# Designing a minibinder for a VapC ribonuclease

A proline sits beside a leucine in a surface loop of the target, a VapC toxin family PIN domain ribonuclease from Phreatobacter. An 85-residue minibinder met this loop and the nearby helices with its helix 3, its helix 4 and the loop between them. Every structure and binding effect here was predicted computationally, not measured.

Target: MDAIDTNILVRIIIRDDEDMYRRAAAALSQGPVLVPTTVLLEAEWVLRGRYGLDRDAIADSLTAFLGLPQVETQTPDAIHSALKLMRAGIDFADALHLSTAAPARRFVTLDVPLARRAQRLATPTPVSLA

Starting binder: GESERERALERFVKSVDLDDDAFERAYRELVEASAGDDDALERVERLYRYLVEAKEKYRRYAEKGFPPVDDRLFARIVLAIFLDR

Design 1. A54→L enlarged a helix 3 alanine that rested against target P69. Predicted binding was reduced relative to the start, and the binder could not be placed reliably. A branched side chain may fit poorly beside the proline ring.

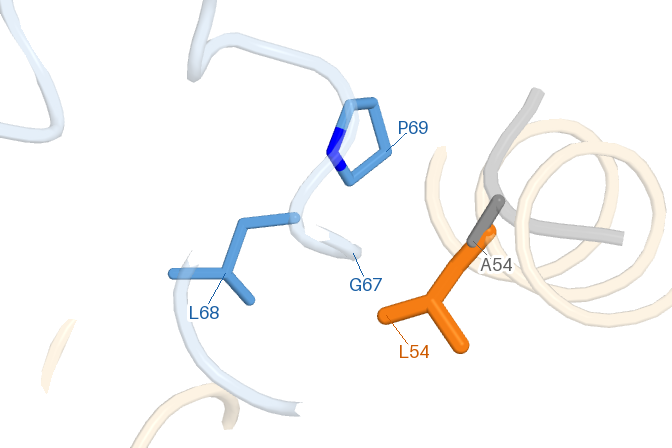
A54→L, with the old side chain gray, the new one orange, and target G67, L68 and P69 blue. Only one of the repeated predictions is pictured each time, with dashes for its possible hydrogen bonds; only those that persist from model to model count as bonds in the text.

Design 2. A54→M + D70→K + D84→S changed that alanine, a loop aspartate near target D60, and a helix 4 aspartate salt-bridged to target R22. Predicted binding was essentially unchanged. M54 and K70 kept their predecessors' partners, while S84 lost the bridge. Gains and losses may have cancelled.

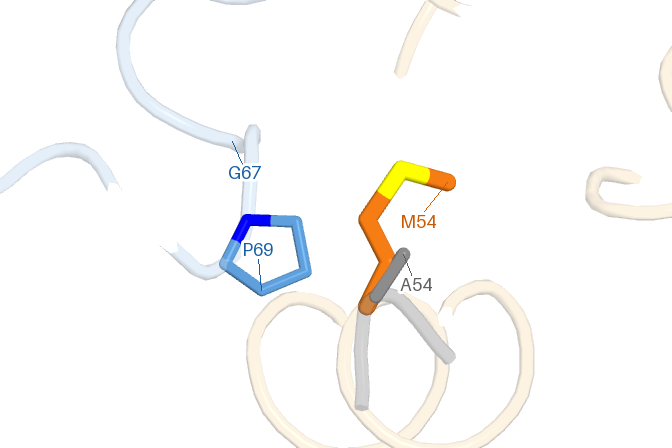
A54→M beside target G67 and P69.

Design 3. D70→N neutralized the aspartate lying against target D60. Predicted affinity was higher, and this became the running best. N70 kept the contact, so the likely benefit was removing repulsion between two acids while preserving shape.

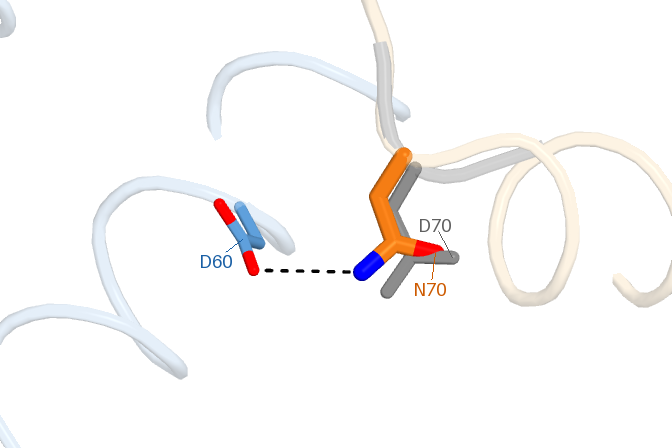
D70→N beside target D60.

Design 4. G65→S + F66→I + R76→S altered a loop glycine hydrogen-bonded to target K84, a ring against target H80 and S81, and a helix 4 arginine bonded to target I13's backbone. Predicted binding was reduced. S76 found target R15 and Y21, but both loop positions lost steady contact, perhaps outweighing the new bonds.

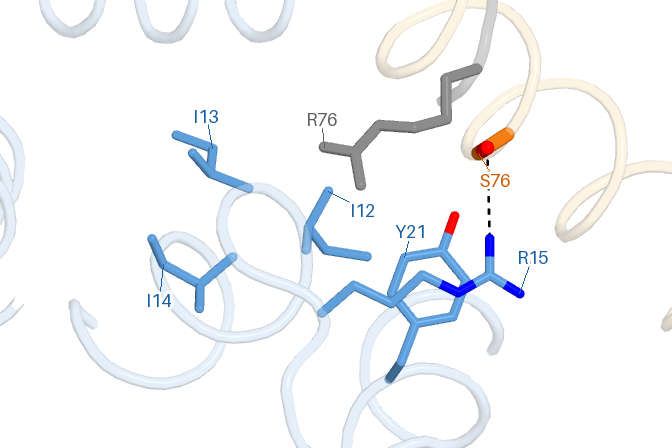
R76→S near target I13, R15 and Y21.

Design 5. Y50→L + F66→N replaced a helix 3 tyrosine lying on target P69 and Q70, along with the loop ring beside target H80. Predicted affinity was far lower, and no dependable binding arrangement emerged. Losing either aromatic surface could have been responsible.

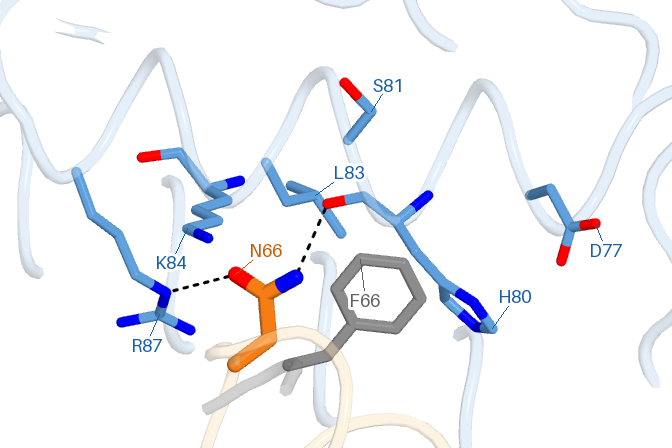
F66→N near target D77, H80 and S81.

Design 6. L73→V + I81→M changed two helix 4 residues, the first touching target S61 and A64, the second target A25 and L28. Predicted binding improved, and both joined the running best. V73 met target D60, while M81 reached target L68 and hydrogen-bonded through its backbone to target Y21. Together, a shorter side chain and a more flexible one may have let the helix settle better.

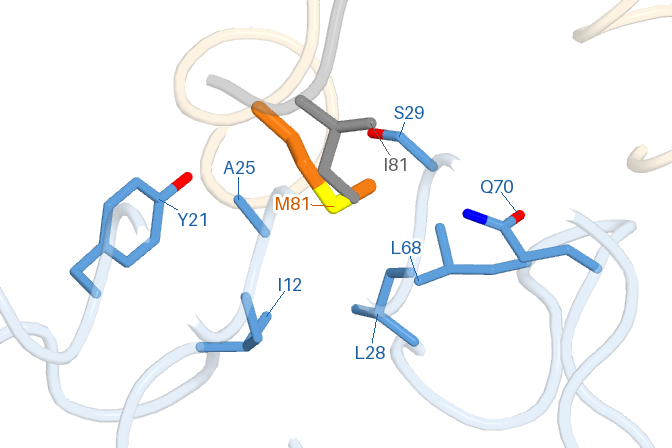
I81→M among target Y21, A25, L28 and L68.

Design 7. E53→R + F66→Y + R85→Q changed a helix 3 glutamate on target P69, the loop ring on target D77, H80 and S81, and the last residue, which had no steady partner. Predicted affinity was higher, and all three were carried forward. R53 stayed on the proline and Q85 remained free. Y66 added contact with target P76 and hydrogen bonds to target D77, a plausible contribution, though no mutation was tested alone.

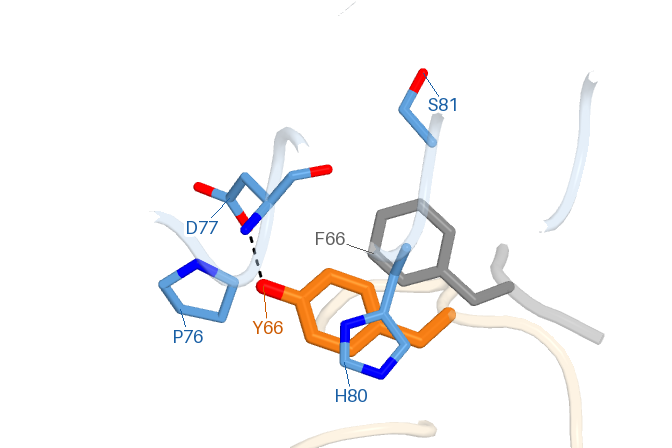
F66→Y beside target P76, D77, H80 and S81.

Design 8. Y50→T + V69→Y + F74→I replaced the tyrosine on target P69 and Q70, a loop valine on target T63 and A64, and a helix 4 ring on target L68. Predicted binding was greatly reduced, leaving the binder's position uncertain. Shrinking two rings may have left gaps, or the new tyrosine may have crowded the loop.

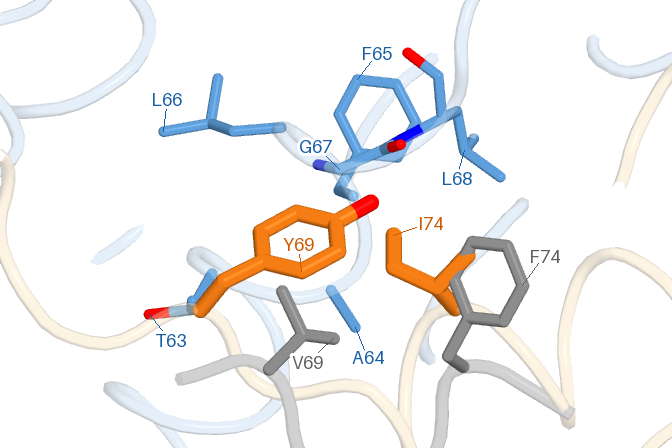
F74→I and V69→Y, overlaid on the earlier design's pose, near target T63, A64 and L68.

Design 9. I77→A trimmed a helix 4 isoleucine touching target L68. Predicted affinity was lower. A77 still reached that leucine and gained a backbone bond to target Y21, but binder Y61 and Y66 lost contacts. Isoleucine's bulk may help seat the whole binder.

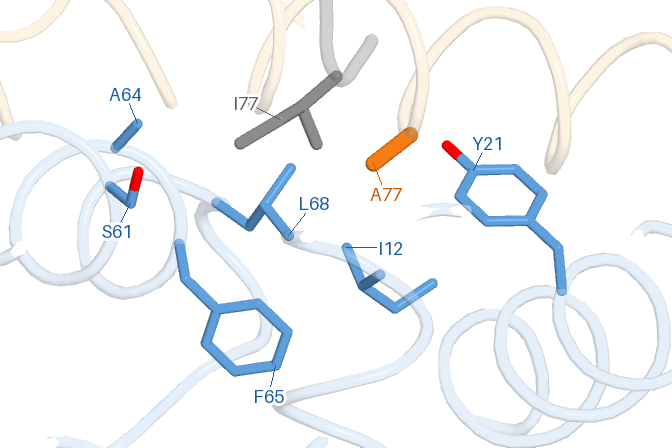
I77→A among target I12, Y21, F65 and L68.

Design 10. R53→Y + Y66→H + M81→W changed the residues on target P69, around target D77, and on target L68, respectively. Predicted binding was sharply reduced. Y53 kept the proline, H66 held only target H80, and W81 traded the leucine for target A25 and S29. A looser loop or an oversized tryptophan could explain the drop.

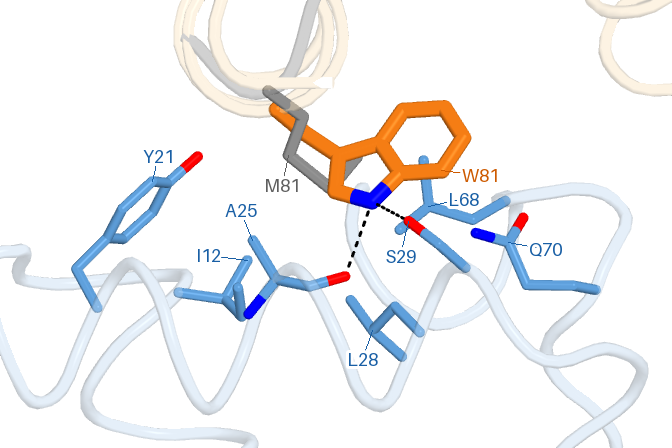
M81→W near target Y21, A25, S29 and L68.

Design 11. Y66→F + M81→L swapped the tyrosine bonded to target D77 and the methionine on target L68. Predicted binding was about unchanged, so the running best stood. F66 lay against target D77, H80 and S81, and L81 against target A25 and L68. The hydrogen bonds lost at both positions were apparently dispensable in this pairing.

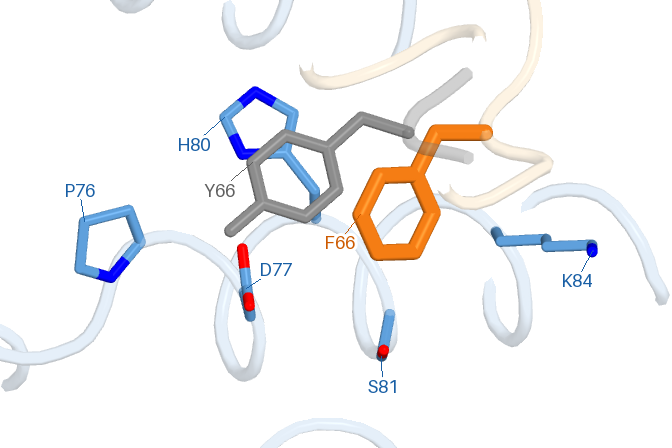
Y66→F beside target P76, D77, H80 and S81.

Design 12. Y61→H replaced a helix 3 tyrosine that touched target H80 and bonded to target L66's backbone. This left predicted binding roughly unchanged, and it was not kept. H61 only grazed those residues, suggesting that the tyrosine's contacts contributed little.

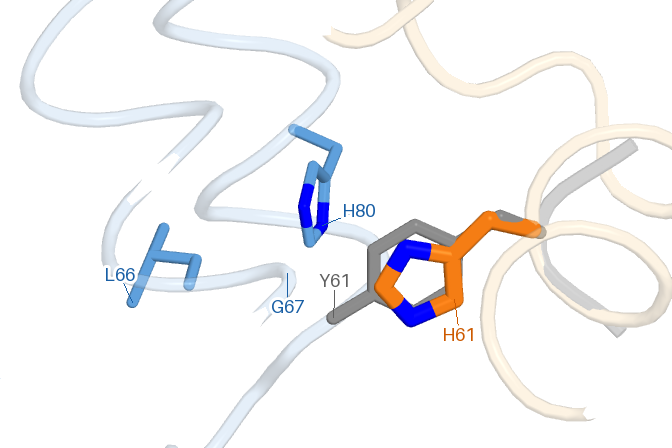
Y61→H near target L66, G67 and H80.

Design 13. Y50→F + Y58→R + V78→Y changed the tyrosine hydrogen-bonded to target Q70, another helix 3 tyrosine on target G67, and a helix 4 valine brushing target L68. Predicted affinity was much lower. F50 stayed on the target loop without the hydrogen bond, R58 had no lasting partner, and Y78 met target L68 while binder I77 lost it. The missing hydroxyl, the lost ring or crowding at the leucine could each have mattered.

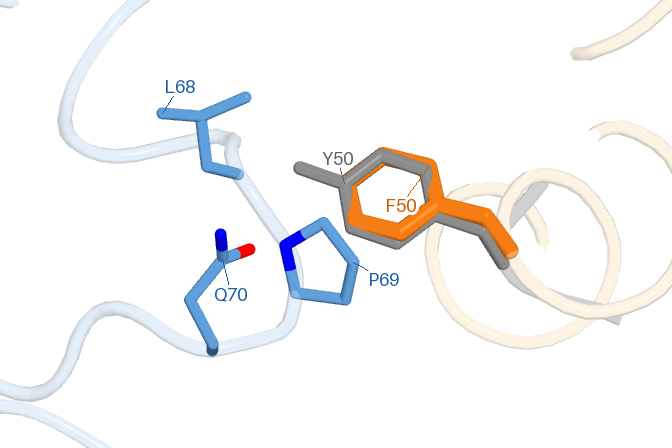
Y50→F beside target L68, P69 and Q70.

Design 14. N70→Y + F74→E + I77→A replaced the asparagine bonded to target D60 and two hydrophobic residues covering target L68. Predicted binding was heavily reduced, with no trustworthy complex. I77→A had already hurt alone, and placing a charge against leucine probably added to the cost.

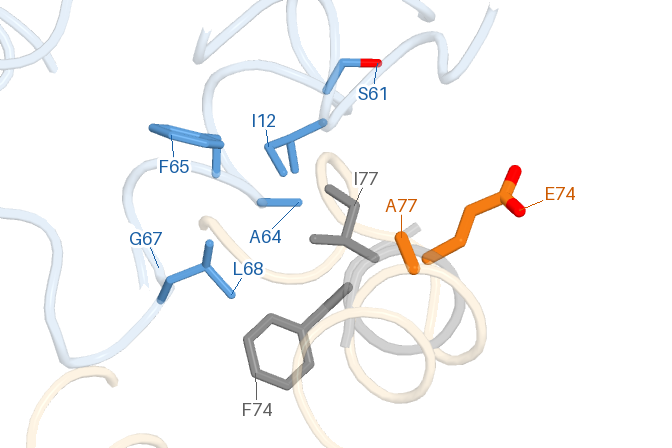
I77→A and F74→E, overlaid on the earlier design's pose, near target A64, F65 and L68.

Design 15. E63→A removed a helix 3 glutamate with no consistent target partner. Predicted binding was effectively unchanged, and the running best stayed. The alanine found no partner either, as expected outside the interface.

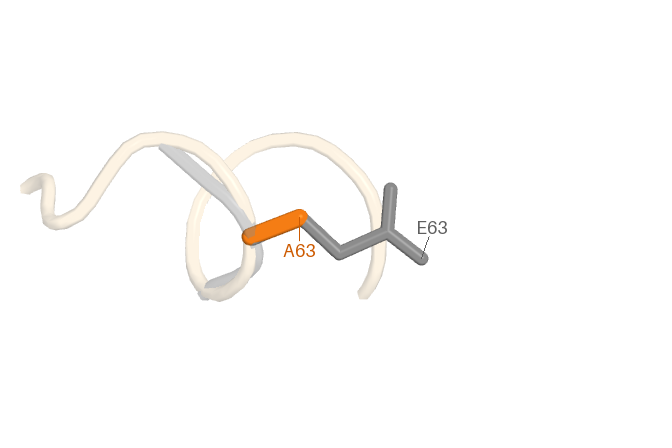
E63→A, with no target residue close enough to draw.

Design 16. Y50→V + K64→V + P68→R changed the tyrosine on target P69 and Q70, a helix 3 lysine skimming target D77, and a loop proline just reaching target T63. Predicted affinity was far lower. V50 retained only target P69, and the other two made no stable contact. Losing the tyrosine's hold is one likely cause, though removing the binder's proline may also have loosened its loop.

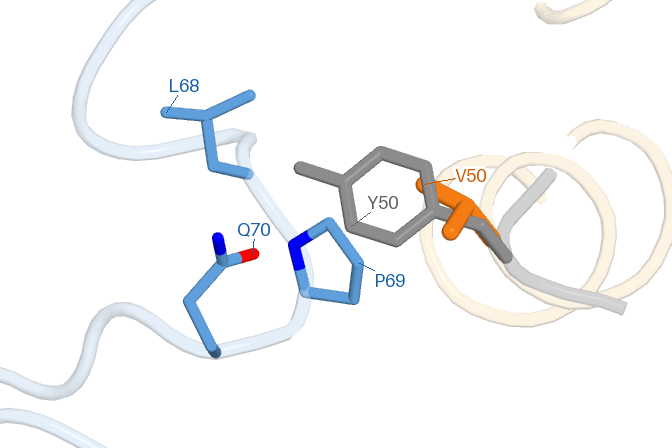
Y50→V beside target L68, P69 and Q70.

Design 17. R76→Q shortened and neutralized the helix 4 arginine bonded to target I13's backbone. Predicted binding was reduced. Q76 made no persistent contact, suggesting that reaching this backbone oxygen takes a long hydrogen-bond donor.

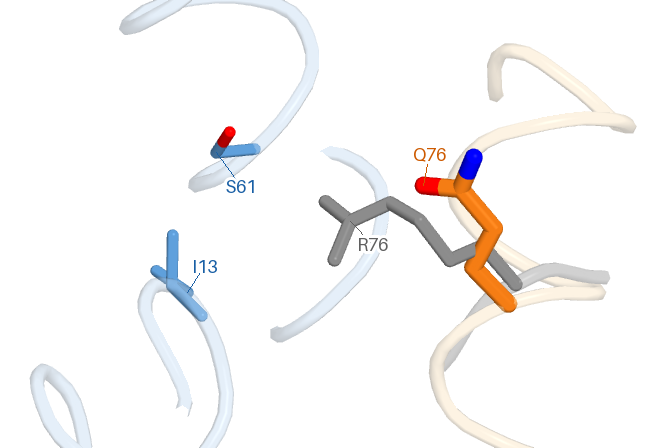
R76→Q near target I13 and S61.

The best overall was design 7, carrying E53→R + F66→Y + D70→N + L73→V + I81→M + R85→Q. Its predicted affinity was far higher than the start's, and its interface was modelled with confidence.

Final binder: GESERERALERFVKSVDLDDDAFERAYRELVEASAGDDDALERVERLYRYLVRAKEKYRRYAEKGYPPVNDRVFARIVLAMFLDQ

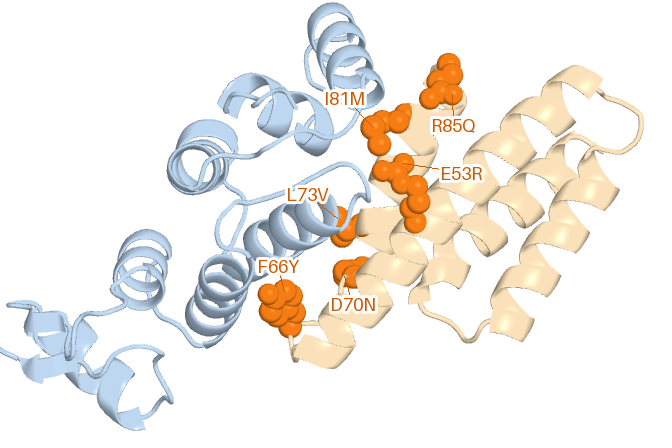
The final complex, with the target pale blue, the binder pale orange, and side chains that differ from the start as orange spheres.

Along the target loop around P69, the predictions favored tyrosine at binder position 50, supplying a ring and a hydrogen bond to target Q70. Every design replacing it fared far worse, although each carried other mutations. Nearby, alanine suited position 54 better than leucine. Binder K57 bonded to the backbone of target L66, L68 and V71, but was never varied.

On helix 4, the predictions favored hydrophobic cover for target L68 from F74, I77 and M81, the last introduced together with the compact V73. They also favored R76 for its reach to target I13. Shrinking I77 or shortening R76 is best avoided, while a charge at 74 and large rings at 78 or 81 are suspect only from combined mutations.

In the binder's loop, the predictions favored neutral asparagine over an acid at position 70, facing target D60. At position 66, tyrosine or phenylalanine suited the surface around target D77 and H80, whereas designs that included isoleucine, asparagine or histidine there all had lower predicted affinity.